Scientist: How does a nanobody grip a surface where acidic and basic side chains sit among hydrophobic ones? That is the problem on the strands and loops of bacterial translation initiation factor IF-1.

The target sequence is: MASNKGTVIKEGRVVEALPSATFRIQIDGEEREIVGHLSGKMRLHYIKVLVGDKVTVEFSPYDETKGRIIKRL

The starting nanobody is: EVQLVESGGGLVQAGGSLRLSCAASGFTVSTASMGWYRQAPGKQRVVVASIGKSGGTVYPDSVKGRFTISRDNAKNTVYLQMNSLKPEDTAVYYCAKTDISESGIGKHWGQGTQVTVSS

Colleague: It has to pair charges and polar groups while covering the nonpolar patches between them. In the starting model, all three binding loops, the CDRs, meet the target, as does part of the framework. Every structure and effect on binding here comes from computation, not experiment. Numbering is sequential along each chain, with no antibody scheme.

Scientist: Does p.Ser33Tyr, in CDR1, make this a better or a worse binder?

Colleague: A far worse one, by prediction. The binder's Ser33 hydrogen-bonds to target Glu16, whereas the mutant has no reliable docking arrangement. Tyrosine keeps a hydroxyl, but its ring probably carries that group too far out.

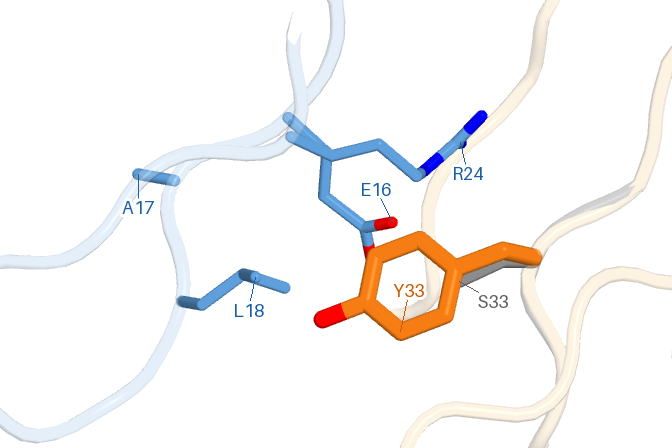
p.Ser33Tyr is overlaid on the earlier pose near target Glu16, Leu18 and Arg24, with the old side chain gray, the new one orange and target residues blue. In every panel, a dashed line is a polar contact in that particular model; some don't hold up in repeat predictions, and the text doesn't count them.

Scientist: Is p.Ser50Phe, in CDR2, tolerated without loss of affinity?

Colleague: No, predicted affinity falls sharply. The binder's Ser50 only grazes target Val15 and Arg24, and with phenylalanine the complex cannot be placed with confidence. Light contact need not mean there is room for a ring.

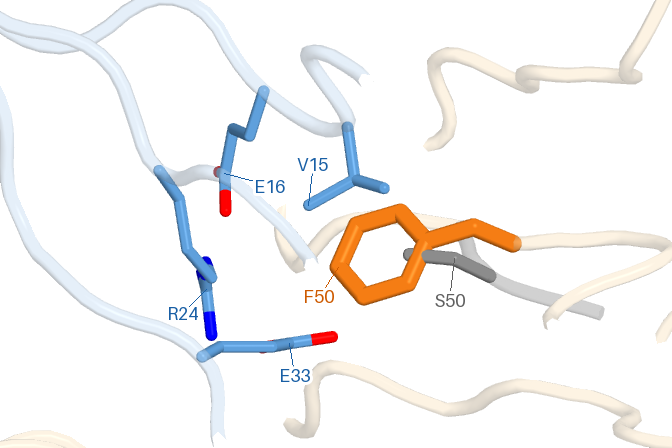
p.Ser50Phe is shown with target Val15, Glu16, Arg24 and Glu33.

Scientist: Does p.Ser33Gln make the binder stickier?

Colleague: No, it is modelled as much less sticky. No dependable pose replaces the one in which serine bonds to target Glu16. Glutamine can donate hydrogen bonds too, so its extra length may be the trouble.

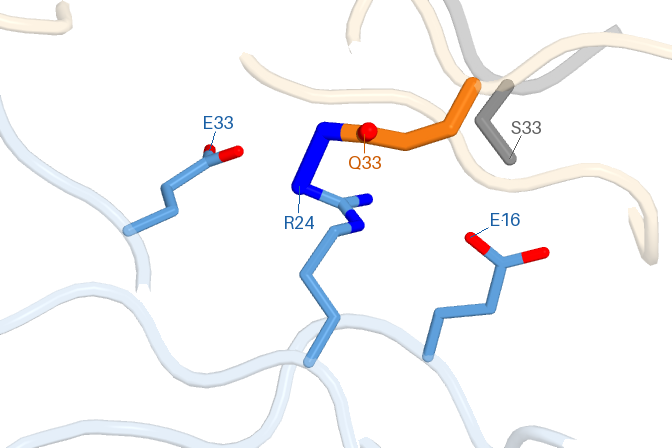
p.Ser33Gln is shown with target Glu16, Arg24 and Glu33.

Scientist: Tell me what p.Ser33Glu does to affinity.

Colleague: It lowers computed affinity greatly. The mutant's pose is uncertain, but the mutation replaces a hydrogen-bond donor beside target Glu16 with a longer, negatively charged group. Repulsion plausibly adds to a poor fit.

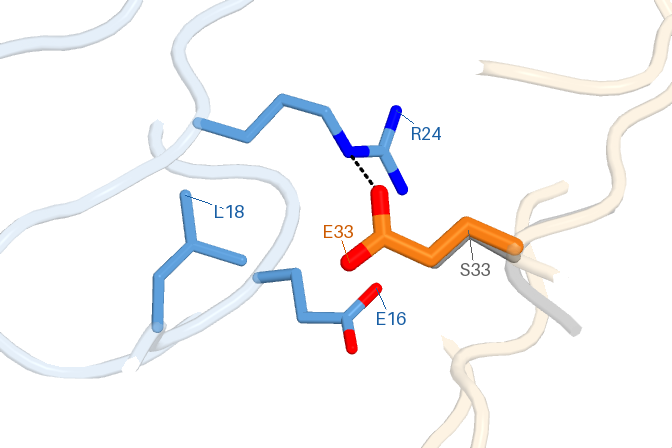
p.Ser33Glu is shown with target Glu16, Leu18 and Arg24.

Scientist: Would the nanobody bind better or worse after p.Thr98Arg, in CDR3?

Colleague: Far worse, the prediction says. The binder's Thr98 rests against target Arg24, and the mutant finds no convincing fit. I suspect that a long, positive side chain both crowds and repels that arginine.

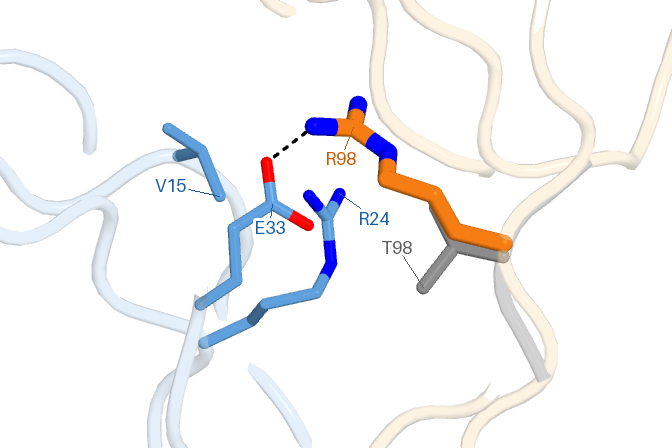
p.Thr98Arg is shown with target Val15, Arg24 and Glu33.

Scientist: Does p.Gly52Tyr, in CDR2, render the binder less effective?

Colleague: Yes, it is expected to bind far less effectively. The binder's Gly52 just brushes target Glu16. The mutant's contacts cannot be assigned reliably, but a bulky ring may need more space than this spot offers.

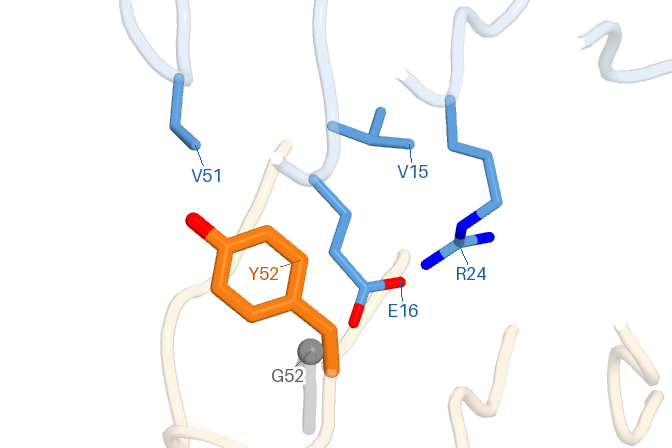
p.Gly52Tyr is shown with target Val15, Glu16, Arg24 and Val51.

Scientist: Could you assess whether p.Ser33Asn gives a better or a worse binder?

Colleague: A worse one in the prediction, though the drop is smaller than with the other replacements here. Again, serine's bond to target Glu16 gives way to an uncertain pose. Asparagine is closer to serine in size, which may soften the penalty.

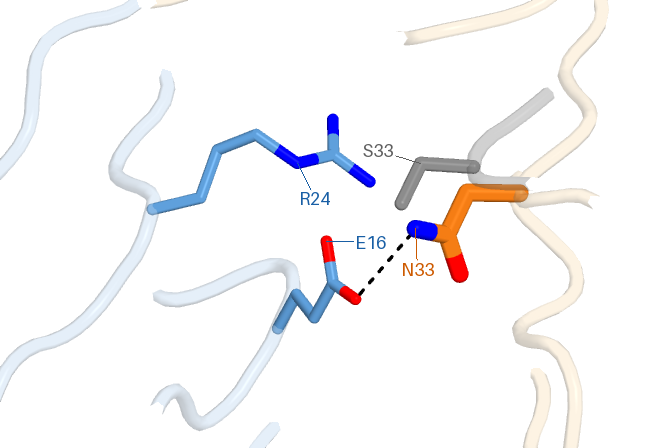
p.Ser33Asn is shown with target Glu16 and Arg24.

Scientist: Can the binder take p.Ser33His without losing affinity?

Colleague: No, the predicted loss is large, and no trustworthy pose emerges. Histidine can form hydrogen bonds, but its rigid ring probably cannot reproduce the short reach of serine's hydroxyl to target Glu16.

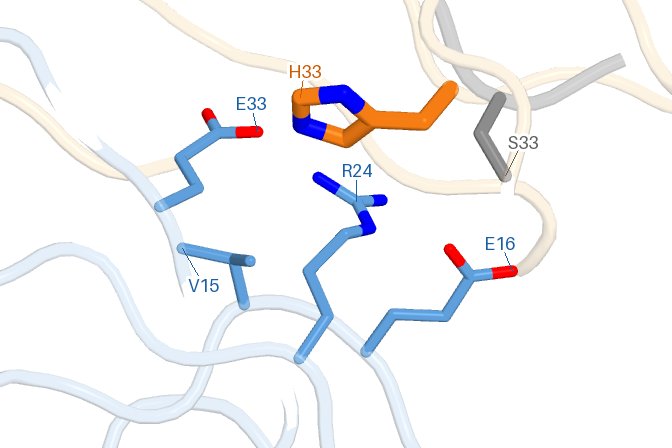
p.Ser33His is shown with target Val15, Glu16, Arg24 and Glu33.

Scientist: Is the binder stickier with p.Ser50Trp?

Colleague: No, far less sticky, as modelled. Serine sits lightly by target Val15 and Arg24, while the tryptophan mutant has no settled placement. Together with phenylalanine, this suggests too little room for aromatic side chains.

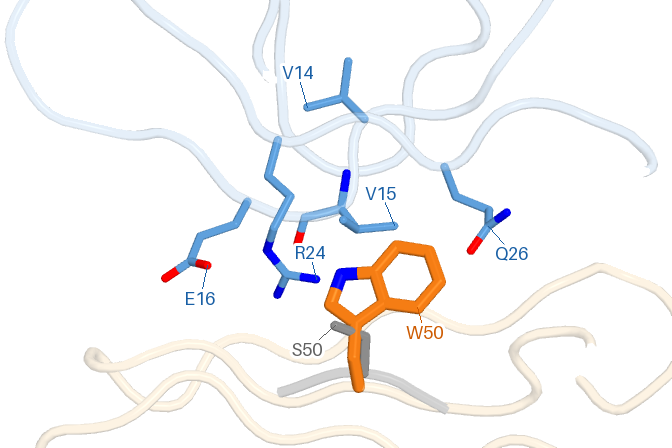
p.Ser50Trp is overlaid on the earlier pose near target Val15, Glu16, Arg24 and Gln26.

Scientist: What does p.Lys53Arg, in CDR2, do to affinity?

Colleague: It raises predicted affinity, and this mutant becomes the running best. The binder's Lys53 hydrogen-bonds to target Glu16 through its backbone. Arginine keeps that bond and adds a salt bridge to the same glutamate, perhaps because its broad guanidinium group meets the carboxylate more readily. Elsewhere, the binder's framework Trp109 gains contact with target Glu31.

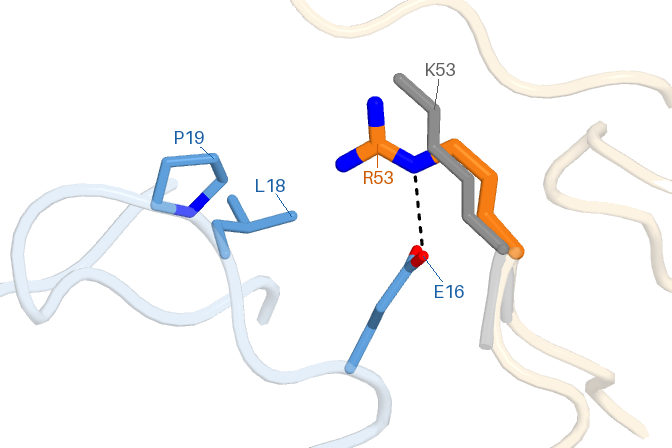
p.Lys53Arg is shown with target Glu16, Leu18 and Pro19.

Scientist: With Arg53 carried forward, is binding better or worse after p.Ile105Thr, in CDR3?

Colleague: Much worse, by prediction. The binder's Ile105 lies against target Arg24, Glu33, Ile34 and Val35, and the mutant has no secure pose. Threonine is also branched, but shorter and polar, so it probably covers this patch poorly.

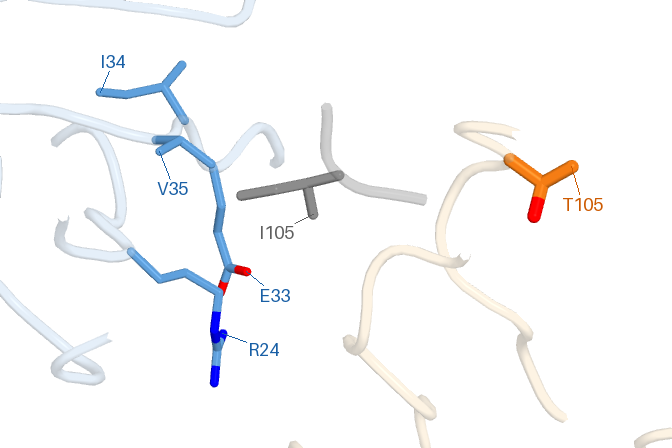
p.Ile105Thr is overlaid on the earlier pose near target Arg24, Glu33, Ile34 and Val35.

Scientist: Does p.Ser54Ile, in CDR2, make the binder less effective?

Colleague: No, it is predicted to bind more effectively, so Ile54 joins Arg53 in the running best. Neither serine nor isoleucine here touches the target consistently. The binder's Thr98 trades its packing against target Arg24 for a hydrogen bond to target Glu33, but the contacts do not clearly explain the gain.

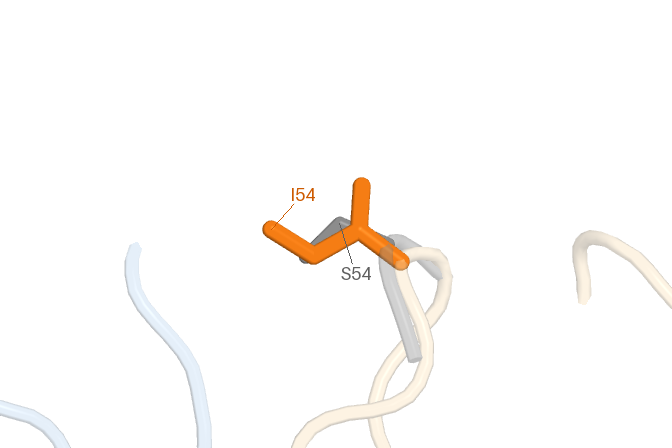
p.Ser54Ile is shown with no target residue close enough to draw.

Scientist: Does p.Lys107Gly, in CDR3, turn that into a better or a worse binder?

Colleague: A far worse one, as computed. The binder's Lys107 lies against target Glu33 and forms a salt bridge with it, despite the nearby positive charge of target Arg24. Glycine leaves the pose unresolved. Losing the bridge, and perhaps loosening the loop, seems to outweigh any relief from repulsion.

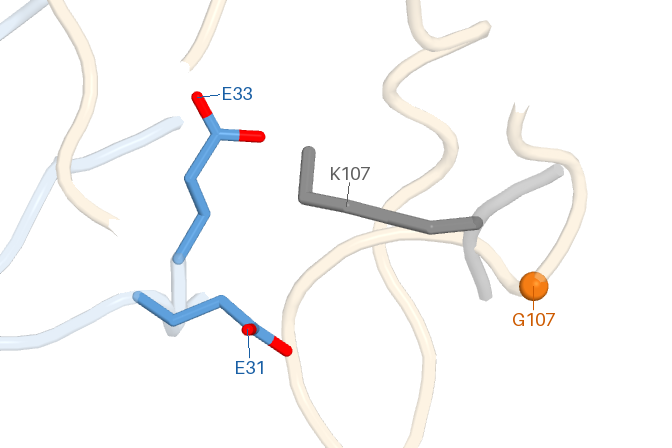
p.Lys107Gly is overlaid on the earlier pose near target Glu31 and Glu33.

Scientist: Is p.Met34Asp, in CDR1, tolerated?

Colleague: No, predicted affinity drops steeply. The binder's Met34 scarcely reaches target Arg24, and aspartate makes no lasting contact, so the interface explains little. This position usually points into a nanobody's core, where a charge could disturb the support for CDR1.

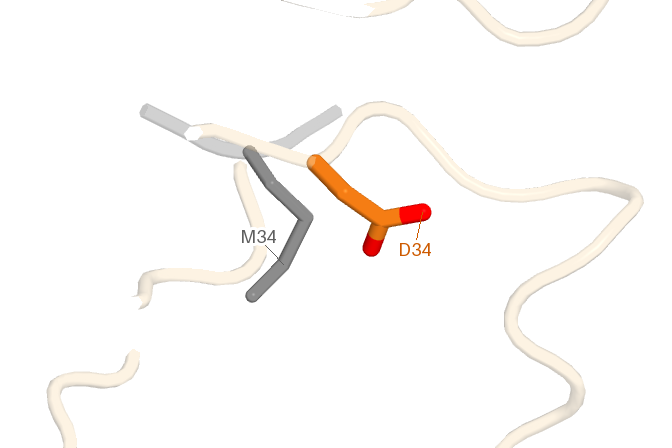
p.Met34Asp is shown with no target residue near enough to draw.

Scientist: Does p.Ile105Met make the binder stickier?

Colleague: No, it is expected to be much less sticky. In the running best, isoleucine nestles against target Glu33, Ile34 and Val35, while methionine yields no credible pose. Since methionine is hydrophobic and threonine is branched, the site may need both properties together.

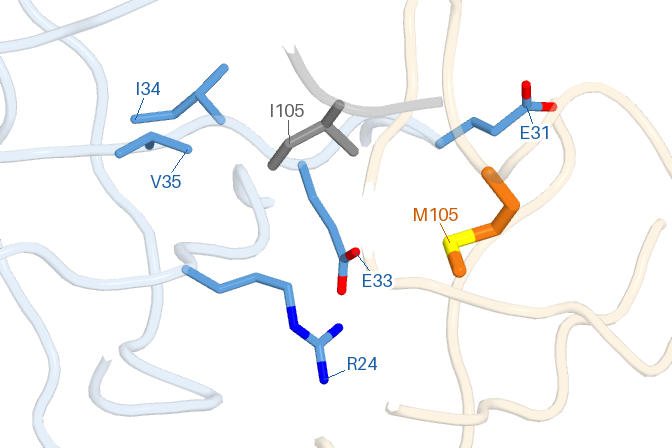
p.Ile105Met is overlaid on the earlier pose near target Arg24, Glu33, Ile34 and Val35.

Scientist: Tell me how p.Lys107Tyr affects affinity.

Colleague: It lowers modelled affinity greatly and leaves the binding geometry in doubt. Tyrosine offers packing surface but cannot replace lysine's salt bridge to target Glu33. As with glycine, the missing positive charge is a likely cause.

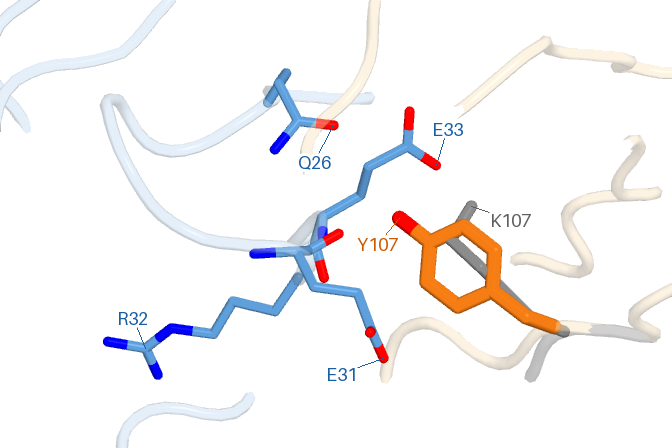
p.Lys107Tyr is overlaid on the earlier pose near target Gln26, Glu31, Arg32 and Glu33.

Scientist: Would the nanobody bind better or worse after p.Gly52Asn?

Colleague: Better, the prediction says, and Asn52 enters the running best. Where glycine only skims target Glu16 and Arg24, asparagine packs against Glu16 and hydrogen-bonds to the backbone of target Val15. Unlike tyrosine, its small amide seems to suit the gap.

Other contacts shift too. The binder's Ser33 gains a hydrogen bond to target Arg24, and its Val46 meets target Gly29. Its Thr98 returns to packing against target Arg24 and gives up the bond to Glu33, while its Ser50 loses packing against target Val15.

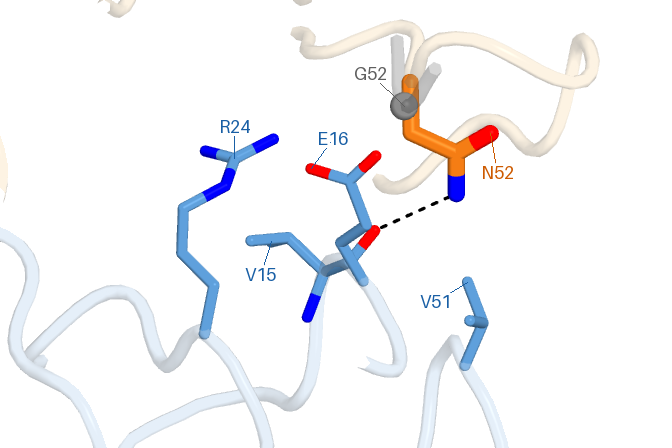
p.Gly52Asn is shown with target Val15, Glu16, Arg24 and Val51.

Scientist: Does p.Asn52Arg render the binder less effective?

Colleague: Yes, far less effective, by prediction. Asparagine's backbone bond to target Val15 and its contact with Glu16 give way to a pose that cannot be trusted. Arginine might seem a natural partner for that glutamate, but like tyrosine it is probably too large here.

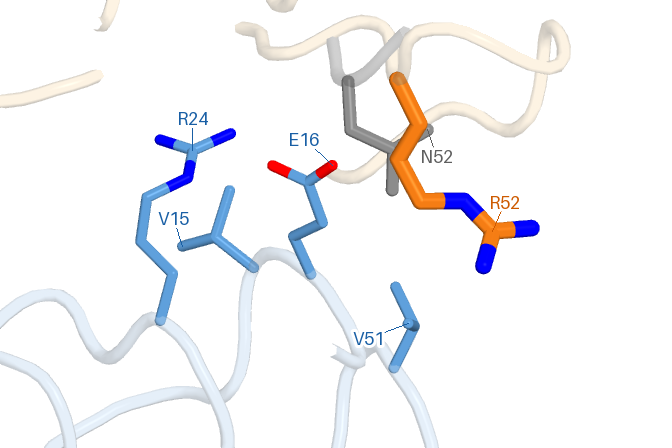
p.Asn52Arg is shown with target Val15, Glu16, Arg24 and Val51.

Scientist: Which design ranks highest overall?

Colleague: The one combining p.Gly52Asn, p.Lys53Arg and p.Ser54Ile. It is predicted to bind far better than the start, with moderate confidence in the modelled interface.

Its sequence is: EVQLVESGGGLVQAGGSLRLSCAASGFTVSTASMGWYRQAPGKQRVVVASINRIGGTVYPDSVKGRFTISRDNAKNTVYLQMNSLKPEDTAVYYCAKTDISESGIGKHWGQGTQVTVSS

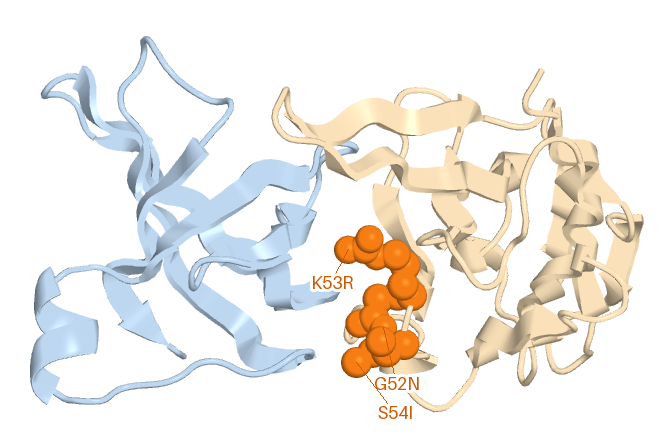
The whole final complex is shown with the target pale blue, the binder pale orange and the side chains that differ from the start as orange spheres.

Scientist: So what does this target want from a binder?

Colleague: Around target Val15, Glu16 and Arg24, the predictions favor closely fitted polar groups. The binder's small Ser33 bonds to both charged residues, Asn52 reaches the Val15 backbone, and Arg53 pairs with Glu16. They also favor isoleucine over serine at binder position 54, for unclear reasons.

In CDR3, they favor compact Thr98 against target Arg24, branched, hydrophobic Ile105 against the strand from Glu33 to Val35, and positive Lys107 beside Glu33. The model also places binder Ile100 on target Leu18, and pairs framework Arg45 and Asp61 with target Glu31 and Arg13 respectively, though no mutant tests these.

On the binder, the predictions argue against enlarging Ser33, putting aromatic rings at position 50 or large side chains at 52, and introducing aspartate at 34 or arginine at 98. They also disfavor giving up the isoleucine at 105 or the charge at 107. Complementary chemistry appears to help only when the side chain also fits the space.